User: A tyrosine on a loop of the target, flanked by both helices of a 90-residue minibinder, marks this site. The target is a DUF2179 domain-containing protein from Bacillota.

Target sequence: MLDKMHFQNINMTAMIFTKNKEIQKVIMKEMGRGVTYWKGAGAYTNTDTYILLTVINKYEEDQIRRIVEAQDPHAFVILSEGMRVSGNFERRL

Starting binder: MPLTKEERERYEFKADGFGVGIDFLEKLLKNIDKNIAKVERLMKKLPKDDPKYKFLKSINQELHGNKEYAKDLLPRFKELKKIPEEILKQ

Predicted complex (target, then binder):
């Protein structure tokens, strides 16, 4: 949990675990944030699982959680101290 | 009380999410290590006041930051994956 006394411009990395990769389009449209994704096979569900990565500021946490829940109620979000996502992490499927 | 079908499906998805996350972080770390090695080799060939050196130094700092992020997160995902896995054993 971040100390409330340090609010300045802290970037956060949002990792979104979802079956619905189209969430990336909603994030780009509604938040203006770039999104990179990773795809892996789920051993328990036998379905693909997507990890969407985007950098947000701390004031956007509620907005991204609302978008994700609306698009995929089973999805979950992990927020952590910002990783700068640049270059070529995008994986084509 | 046994898990409902819906509860079981949620825990299965969480376990898969962390599993895929672990695979992603492991592959990311290997890629970062390769890029760090390349960038540091290129930097050694340049004077420290060269604009190319300064650009590569900023890239190297970003790579090291991303490495530390992934190294911190990987064991957390491994621990978090255990939670749904233990629940699914019920």
């Amino acid at each position: 949990m971040l100390d409330k006394m340090h609010f300045q411009n802290i970037n956060m990395t949002a990792m979104i675990f979802t079956k619905n990769k189209e969430i990336q389009k909603v994030i780009m449209k509604e938040m203006g944030r770039g999104v990179t994704y990773w795809k892996g096979a789920g051993a328990y569900t036998n379905t693909d699982t997507y990890i969407l990565l985007t950098v947000i500021n701390k004031y956007e946490e509620d907005q991204i959680r609302r978008i994700v829940e609306a698009q995929d109620p089973h999805a979950f979000v992990i927020l952590s101290e910002g990783m700068r996502v640049s270059g070529n992490f995008e994986r084509r499927l | 009380m046994p898990l409902t079908k819906e509860e079981r499906e949620r825990y299965e998805f969480k376990a898969d999410g962390f599993g895929v996350g672990i695979d992603f972080l492991e592959k990311l770390l290997k890629n970062i290590d390769k890029n760090i090695a390349k960038v540091e080799r290129l930097m050694k060939k340049l004077p420290k006041d060269d604009p190319k050196y300064k650009f590569l130094k900023s890239i190297n700092q970003e790579l090291h930051g991303n490495k530390e992020y992934a190294k911190d997160l990987l064991p957390r995902f491994k621990e978090l994956k255990k939670i749904p896995e233990e629940i699914l054993k019920q």

How do the two fit together?

Advisor: That tyrosine is target Tyr44. The binder's first helix runs past it and across the target's strands, while the second also reaches the loop carrying target Met83 and Arg84. All structures and outcomes here are computed predictions, with no experiment behind them. Each candidate carries swaps in the parent, the best binder so far.

User: What comes of Lys14 to Arg, Leu28 to Asn and Ala70 to Thr?

Advisor: In the first helix, Lys14 rests on target Phe76 and Leu28 grazes target Met83; Ala70, in the second, has no lasting contact. The modelled interface improves greatly, making this candidate the parent. Arg14 stays on Phe76, and neither Asn28 nor Thr70 holds the target steadily, so the contacts single out no cause.

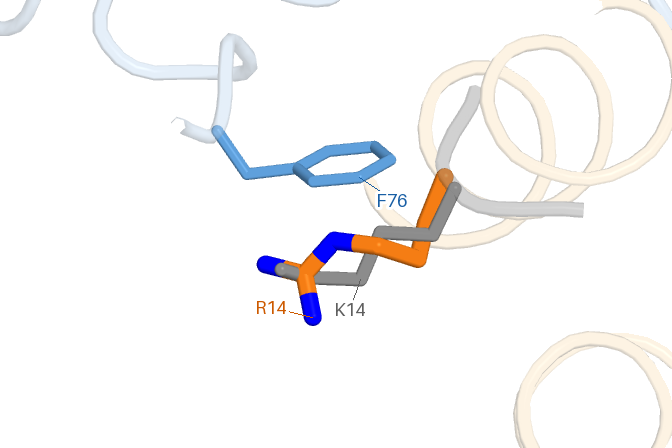
Lys14 to Arg beside target Phe76, with the old side chain gray, the new one orange and target residues blue. Only one of the repeated predictions is pictured each time, with dashes for its possible hydrogen bonds; the text goes by what most predictions agree on, which may be fewer bonds.

User: And Asp23 to His, Lys38 to Asp and Glu62 to Lys?

Advisor: Asp23 brushes target Trp38, Lys38 meets target Phe89 and pairs with Glu90, and Glu62 pairs with target Arg84. The swaps are predicted to destabilize the complex severely. None of the new residues keeps a steady contact. Both charge reversals turn salt bridges into like-charge pairings, a likely cost, though their shares cannot be separated.

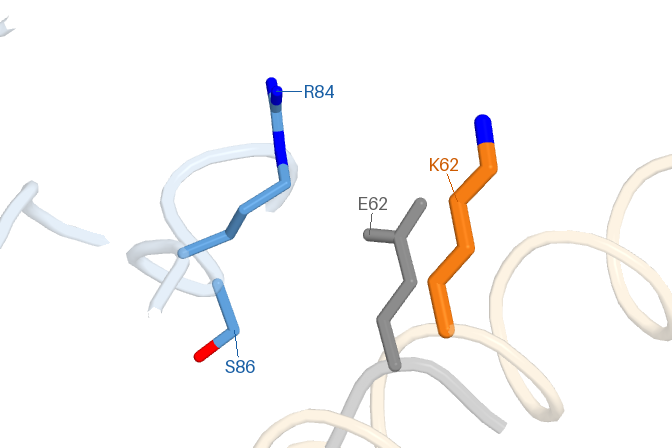
Glu62 to Lys, with target Arg84 and Ser86.

User: What if Glu62 to Lys comes with Glu12 to Tyr and Phe24 to Ile?

Advisor: Glu62 has its salt bridge, Glu12 lies against target Tyr44, and Phe24 covers target Trp38, Ile51 and Leu53 on the strands. The modelled interface deteriorates, and the binder shifts. Tyr12 still meets Tyr44, but Ile24 reaches only Trp38 and Lys62 loses the bridge. Reduced hydrophobic coverage and the lost charge pair may both contribute.

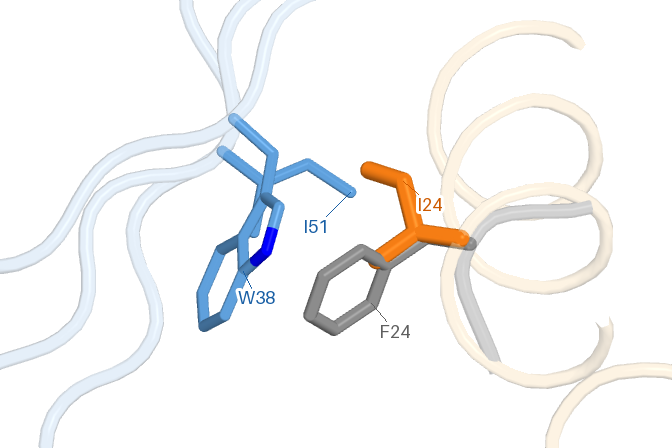
Phe24 to Ile near target Trp38 and Ile51, with the old binder laid onto the new pose.

User: How does Gly65 to Asp fare?

Advisor: Gly65 sits in the second helix without a steady target partner. This swap is predicted to stabilize the complex greatly and is carried forward. Asp65 has no steady partner either, though binder Phe13 gains contact with target Phe17, Thr18 and Phe76. Replacing flexible glycine may firm up the helix, an indirect effect the contacts cannot establish.

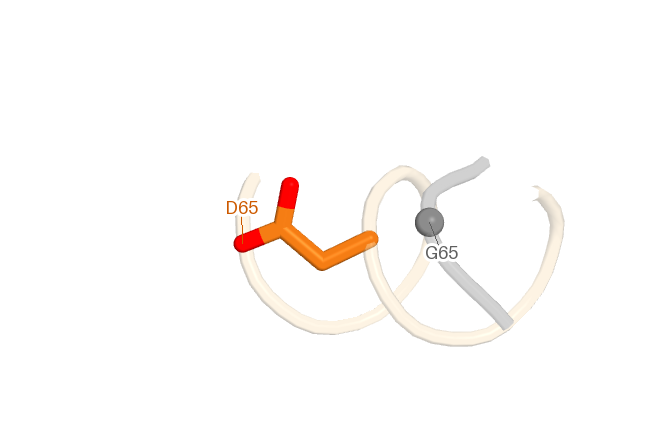
Gly65 to Asp, with no target residue close enough to draw.

User: What about Asn66 to Asp?

Advisor: Asn66, next along that helix, leans on target Arg84 and hydrogen-bonds to its backbone. The modelled interface deteriorates. Asp66 gains a salt bridge to Arg84 but loses the backbone bond, and binder Asn28 loses the bonds it makes in this parent to the backbone of target Arg84 and Ser86. The charge pair apparently cannot repay those losses.

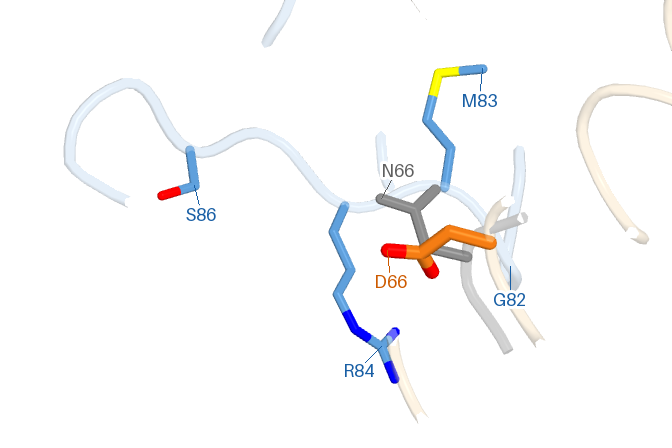
Asn66 to Asp, with target Gly82, Met83, Arg84 and Ser86.

User: And Asp16 to Phe?

Advisor: From the first helix, Asp16 pairs with target Lys19 and hydrogen-bonds to the backbone of target Ala43, Tyr44 and Thr45, plus the Thr45 side chain. The swap is predicted to destabilize the complex sharply. No reliable pose emerges, plausibly because a bulky nonpolar ring cannot replace a carboxylate accepting hydrogen bonds from a loop.

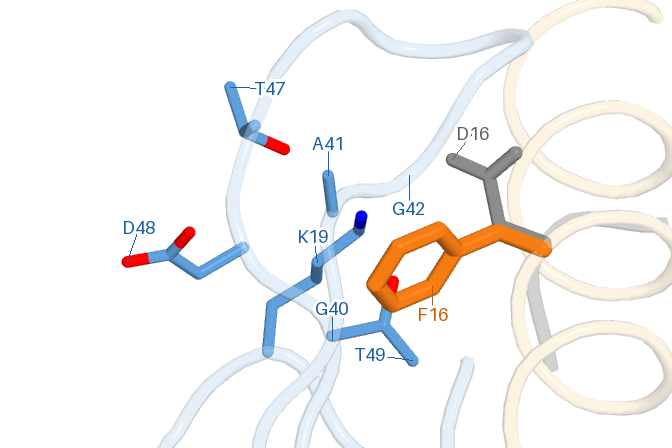
Asp16 to Phe laid onto the parent's pose, near target Lys19, Gly42 and Thr49.

User: What does Glu12 to Leu do?

Advisor: Glu12 lies against target Tyr44. The modelled interface is essentially unchanged, so the parent stays. Leu12 touches the same residue, suggesting that this contact needs no charge.

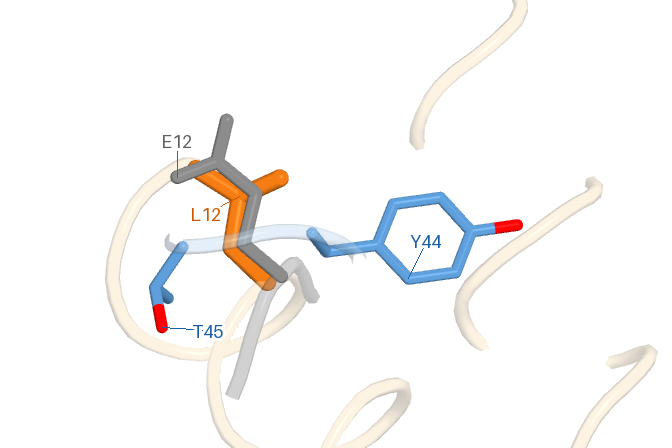
Glu12 to Leu beside target Tyr44 and Thr45.

User: How about Asn28 to Phe, Glu85 to Val and Leu88 to Tyr?

Advisor: Asn28 bonds to the backbone of target Arg84 and Ser86. Near the binder's end, Glu85 and Leu88 press on target Tyr44, with Glu85 adding a hydrogen bond. Here the modelled interface deteriorates badly. Phe28 trades its bonds for contact with target Met83, while Val85 and Tyr88 let go of Tyr44. Losses at either loop could be responsible.

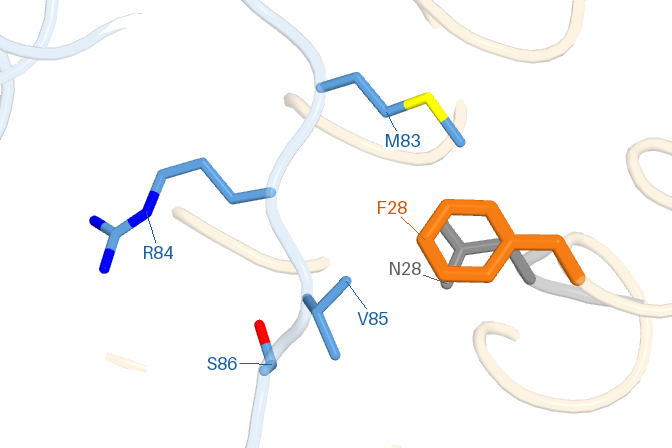
Asn28 to Phe, with target Met83, Arg84, Val85 and Ser86.

User: What follows from Arg10 to Leu, Phe13 to Ile and Tyr69 to Phe?

Advisor: Arg10 skims target His74; Phe13 nestles among target Phe17, Thr18, Lys19, His74, Ala75 and Phe76; Tyr69 lies on target Gly82 and Met83. The combination is predicted to destabilize the complex. Leu10 meets His74 and Phe69 meets target Met15, Ser80 and Met83, but Ile13 retains only Lys19 and His74. An underfilled pocket is one possible cause, though no swap is isolated.

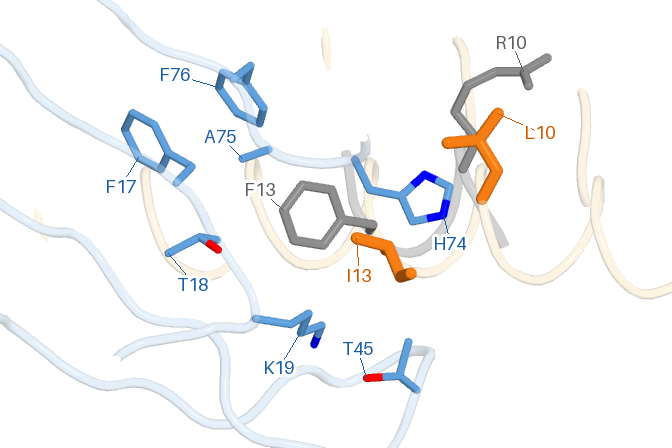
Phe13 to Ile and Arg10 to Leu, with target Phe17, Lys19, His74 and Phe76.

User: And Val20 to Thr?

Advisor: Val20, in the first helix, touches target Gly40, Thr49 and Ile51. The modelled interface holds level, and the parent remains. Thr20 keeps Gly40 and Ile51, probably because its branched shape resembles valine's.

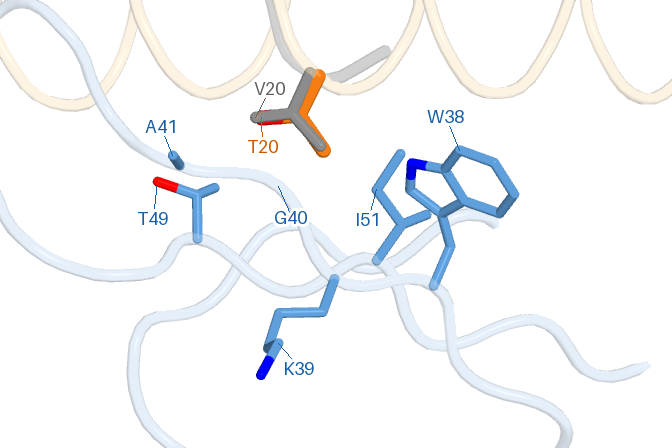
Val20 to Thr near target Gly40, Thr49 and Ile51.

User: What happens with Ile32 to Val?

Advisor: Ile32, further along that helix, makes only glancing contact with target Ser86. Shortening it is predicted to destabilize the complex. Val32 still grazes Ser86, but binder Asn35 exchanges its bonds to the Ser86 side chain and target Gly87 backbone for one to the Ser86 backbone. The cost may therefore be indirect.

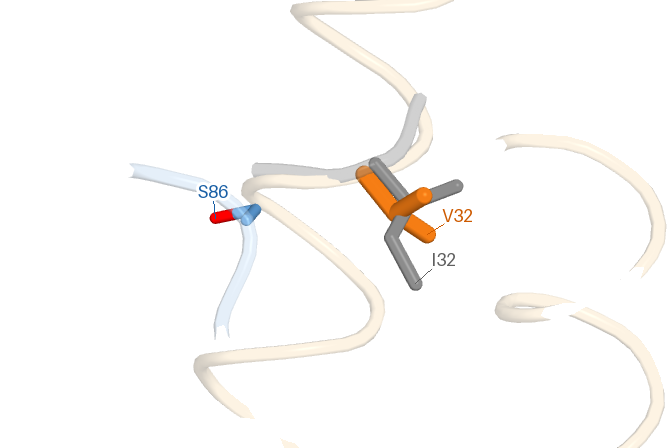
Ile32 to Val beside target Ser86.

User: How about Tyr69 to Ala?

Advisor: Tyr69 rests on target Gly82 and Met83 from the second helix. The modelled interface improves, and this candidate becomes the parent. Ala69 keeps both partners, and binder Arg10 settles against target His74. The ring seems dispensable, and alanine, which favors helices, may fit more easily against this loop.

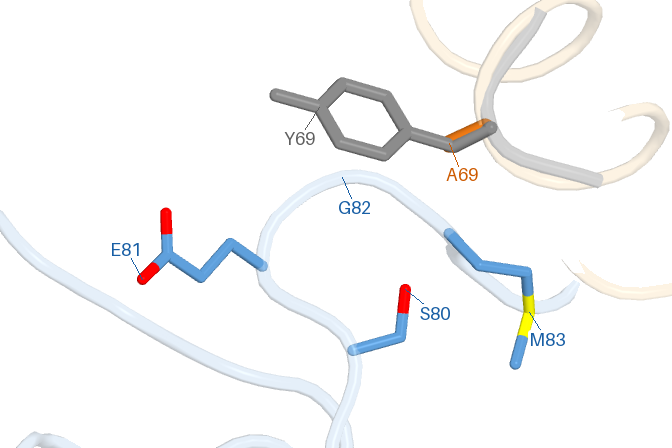
Tyr69 to Ala, with target Ser80, Glu81, Gly82 and Met83.

User: And Asp23 to Asn?

Advisor: Asp23 only brushes target Trp38. Predicted stability is about the same, so the swap is not kept. Asn23 is equally peripheral, suggesting that the negative charge matters little.

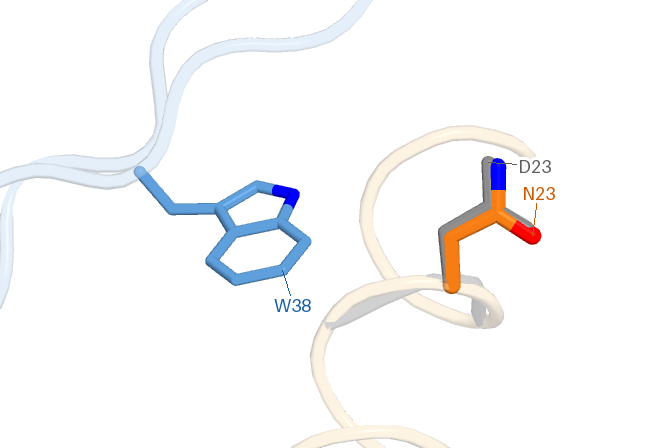
Asp23 to Asn beside target Trp38.

User: What does Phe13 to Leu do?

Advisor: In this parent, Phe13 contacts target Thr18, Lys19, His74, Ala75 and Phe76. The modelled interface deteriorates drastically, leaving no dependable pose to inspect. Leucine is hydrophobic too, so the pocket probably needs the size and flat shape of the ring.

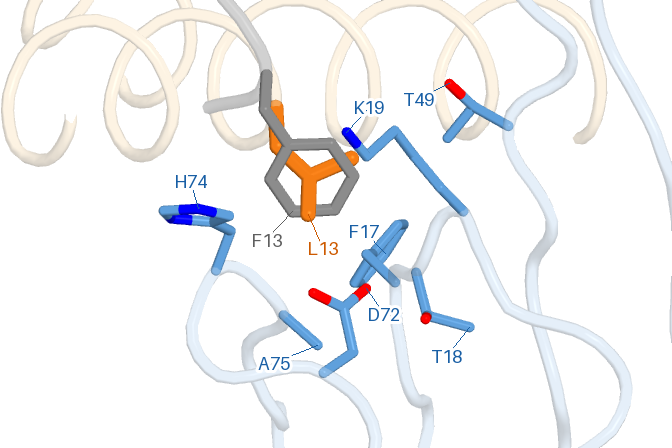
Phe13 to Leu among target Phe17, Thr18, Lys19, His74 and Ala75.

User: What about Asp16 to Arg?

Advisor: Asp16 hydrogen-bonds to the target loop from Ala43 to Thr45. Arginine is predicted to destabilize the complex greatly, and the binder cannot be placed with confidence. Like phenylalanine, it is larger and cannot accept those bonds, which likely explains both results.

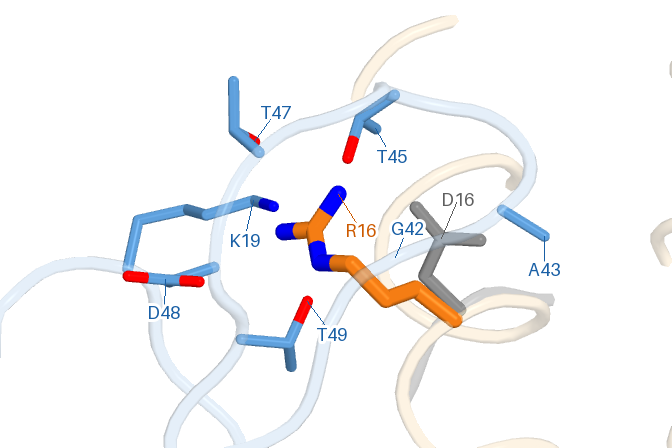
Asp16 to Arg laid onto the parent's pose, near target Lys19, Ala43 and Thr45.

User: And Asp16 to Met, Phe24 to Leu and Ala69 to Asn together?

Advisor: Asp16 holds that same loop; Phe24 now spans target Met15, Trp38, Ile51, Leu53, Met83 and Val85; Ala69 meets target Gly82 and Met83. The modelled interface deteriorates severely, with no trustworthy pose. Losing Asp16 could suffice, judging by its single swaps, so this says little about the other positions.

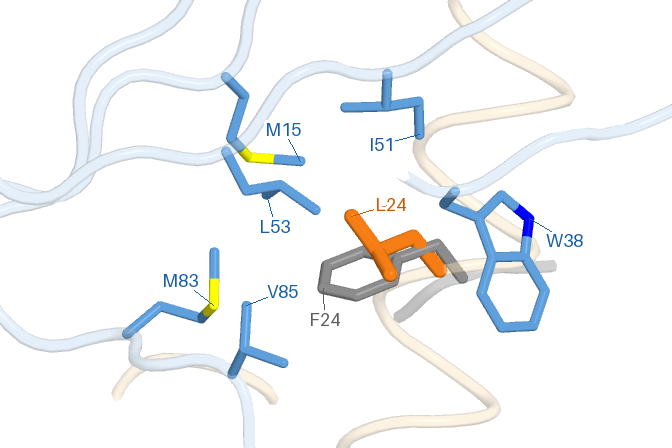
Phe24 to Leu laid onto the parent's pose, among target Met15, Trp38, Ile51, Leu53, Met83 and Val85.

User: How does Phe18 to Tyr fare?

Advisor: Phe18, in the first helix, leans on target Phe76. The modelled interface is much as before, and the parent stands. Tyr18 preserves the aromatic contact, and its hydroxyl appears to add nothing.

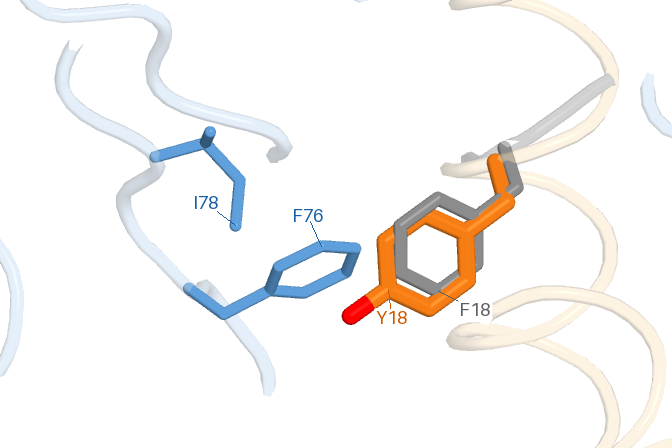
Phe18 to Tyr, with target Phe76 and Ile78.

User: What comes of Lys27 to Gln, Asn66 to Asp and Ala69 to Ser?

Advisor: Lys27 lies on target Trp38, Asn66 bonds to the target Arg84 backbone, and Ala69 touches target Gly82 and Met83. Together the swaps are predicted to destabilize the complex strongly. Asp66 pairs with Arg84 and Ser69 bonds to the Gly82 backbone, but Gln27 leaves Trp38, and binder Asn28 and Asn31 lose the target Ser86 backbone. The new polar contacts seem not to compensate.

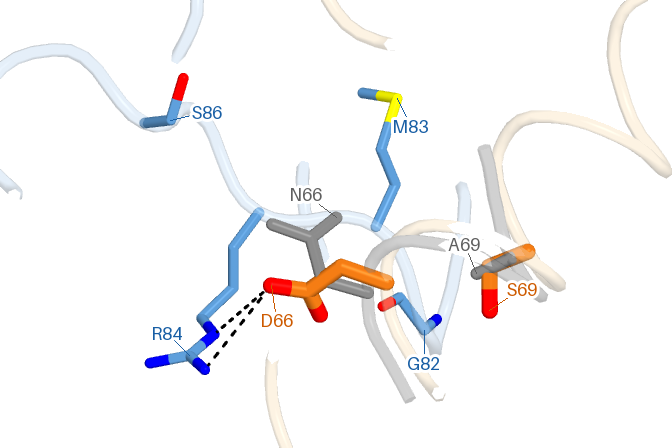
Asn66 to Asp and Ala69 to Ser, with target Gly82, Met83, Arg84 and Ser86.

User: And Asn66 to Asp alone in this parent?

Advisor: Asn66 again starts against target Arg84, bonded to its backbone. The modelled interface deteriorates. Asp66 keeps a backbone bond this time, yet binder Asn28 loses target Arg84 and Ser86, and binder Phe24 loses target Val85. Similar losses accompany every Asp66 candidate, suggesting that the charge unsettles the fit along this loop.

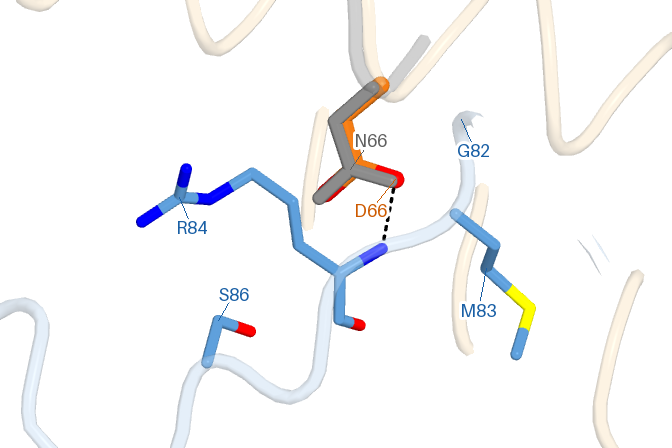
Asn66 to Asp beside target Gly82, Met83, Arg84 and Ser86.

User: Which design is best overall?

Advisor: The one carrying Lys14 to Arg, Leu28 to Asn, Gly65 to Asp, Tyr69 to Ala and Ala70 to Thr. Its interface is confidently modelled and improves greatly on the start.

Its sequence: MPLTKEERERYEFRADGFGVGIDFLEKNLKNIDKNIAKVERLMKKLPKDDPKYKFLKSINQELHDNKEATKDLLPRFKELKKIPEEILKQ

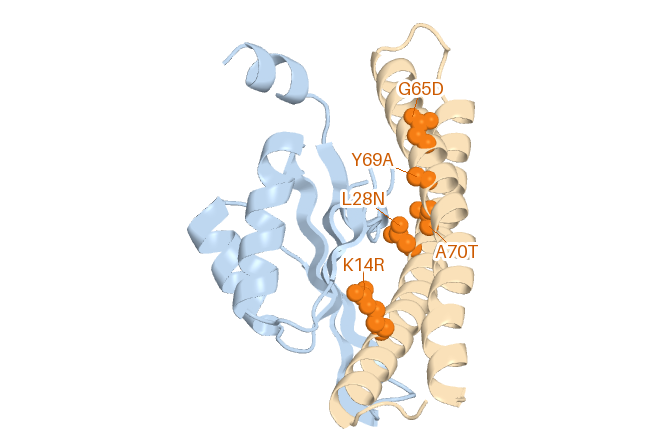
The whole final complex, with the target pale blue, the binder pale orange and side chains that differ from the start as orange spheres.

User: So what does this target want from a binder?

Advisor: The predictions favor aspartate at binder position 16, hydrogen-bonded to the target's Tyr44 loop, and phenylalanine at 13, between target Lys19 and His74. Binder Phe24 on the hydrophobic strands, Glu85 and Leu88 on Tyr44, and Lys38 by target Glu90 also look worth keeping, though that evidence comes from combined swaps.

Along the target loop from Gly82 to Gly87, they favor neutral hydrogen-bonding side chains, as in binder Asn28, Asn31, Asn35 and Asn66, of which only Asn66 is swapped alone. Nearby, the binder fares better with isoleucine than valine at 32, aspartate than glycine at 65, and alanine than tyrosine at 69. Binder positions 12, 18, 20 and 23 tolerate the single swaps tried.

The predictions argue against bulky replacements for binder Asp16, aliphatic ones for Phe13, a negative charge at 66 and, less certainly, charge reversals at 38 and 62.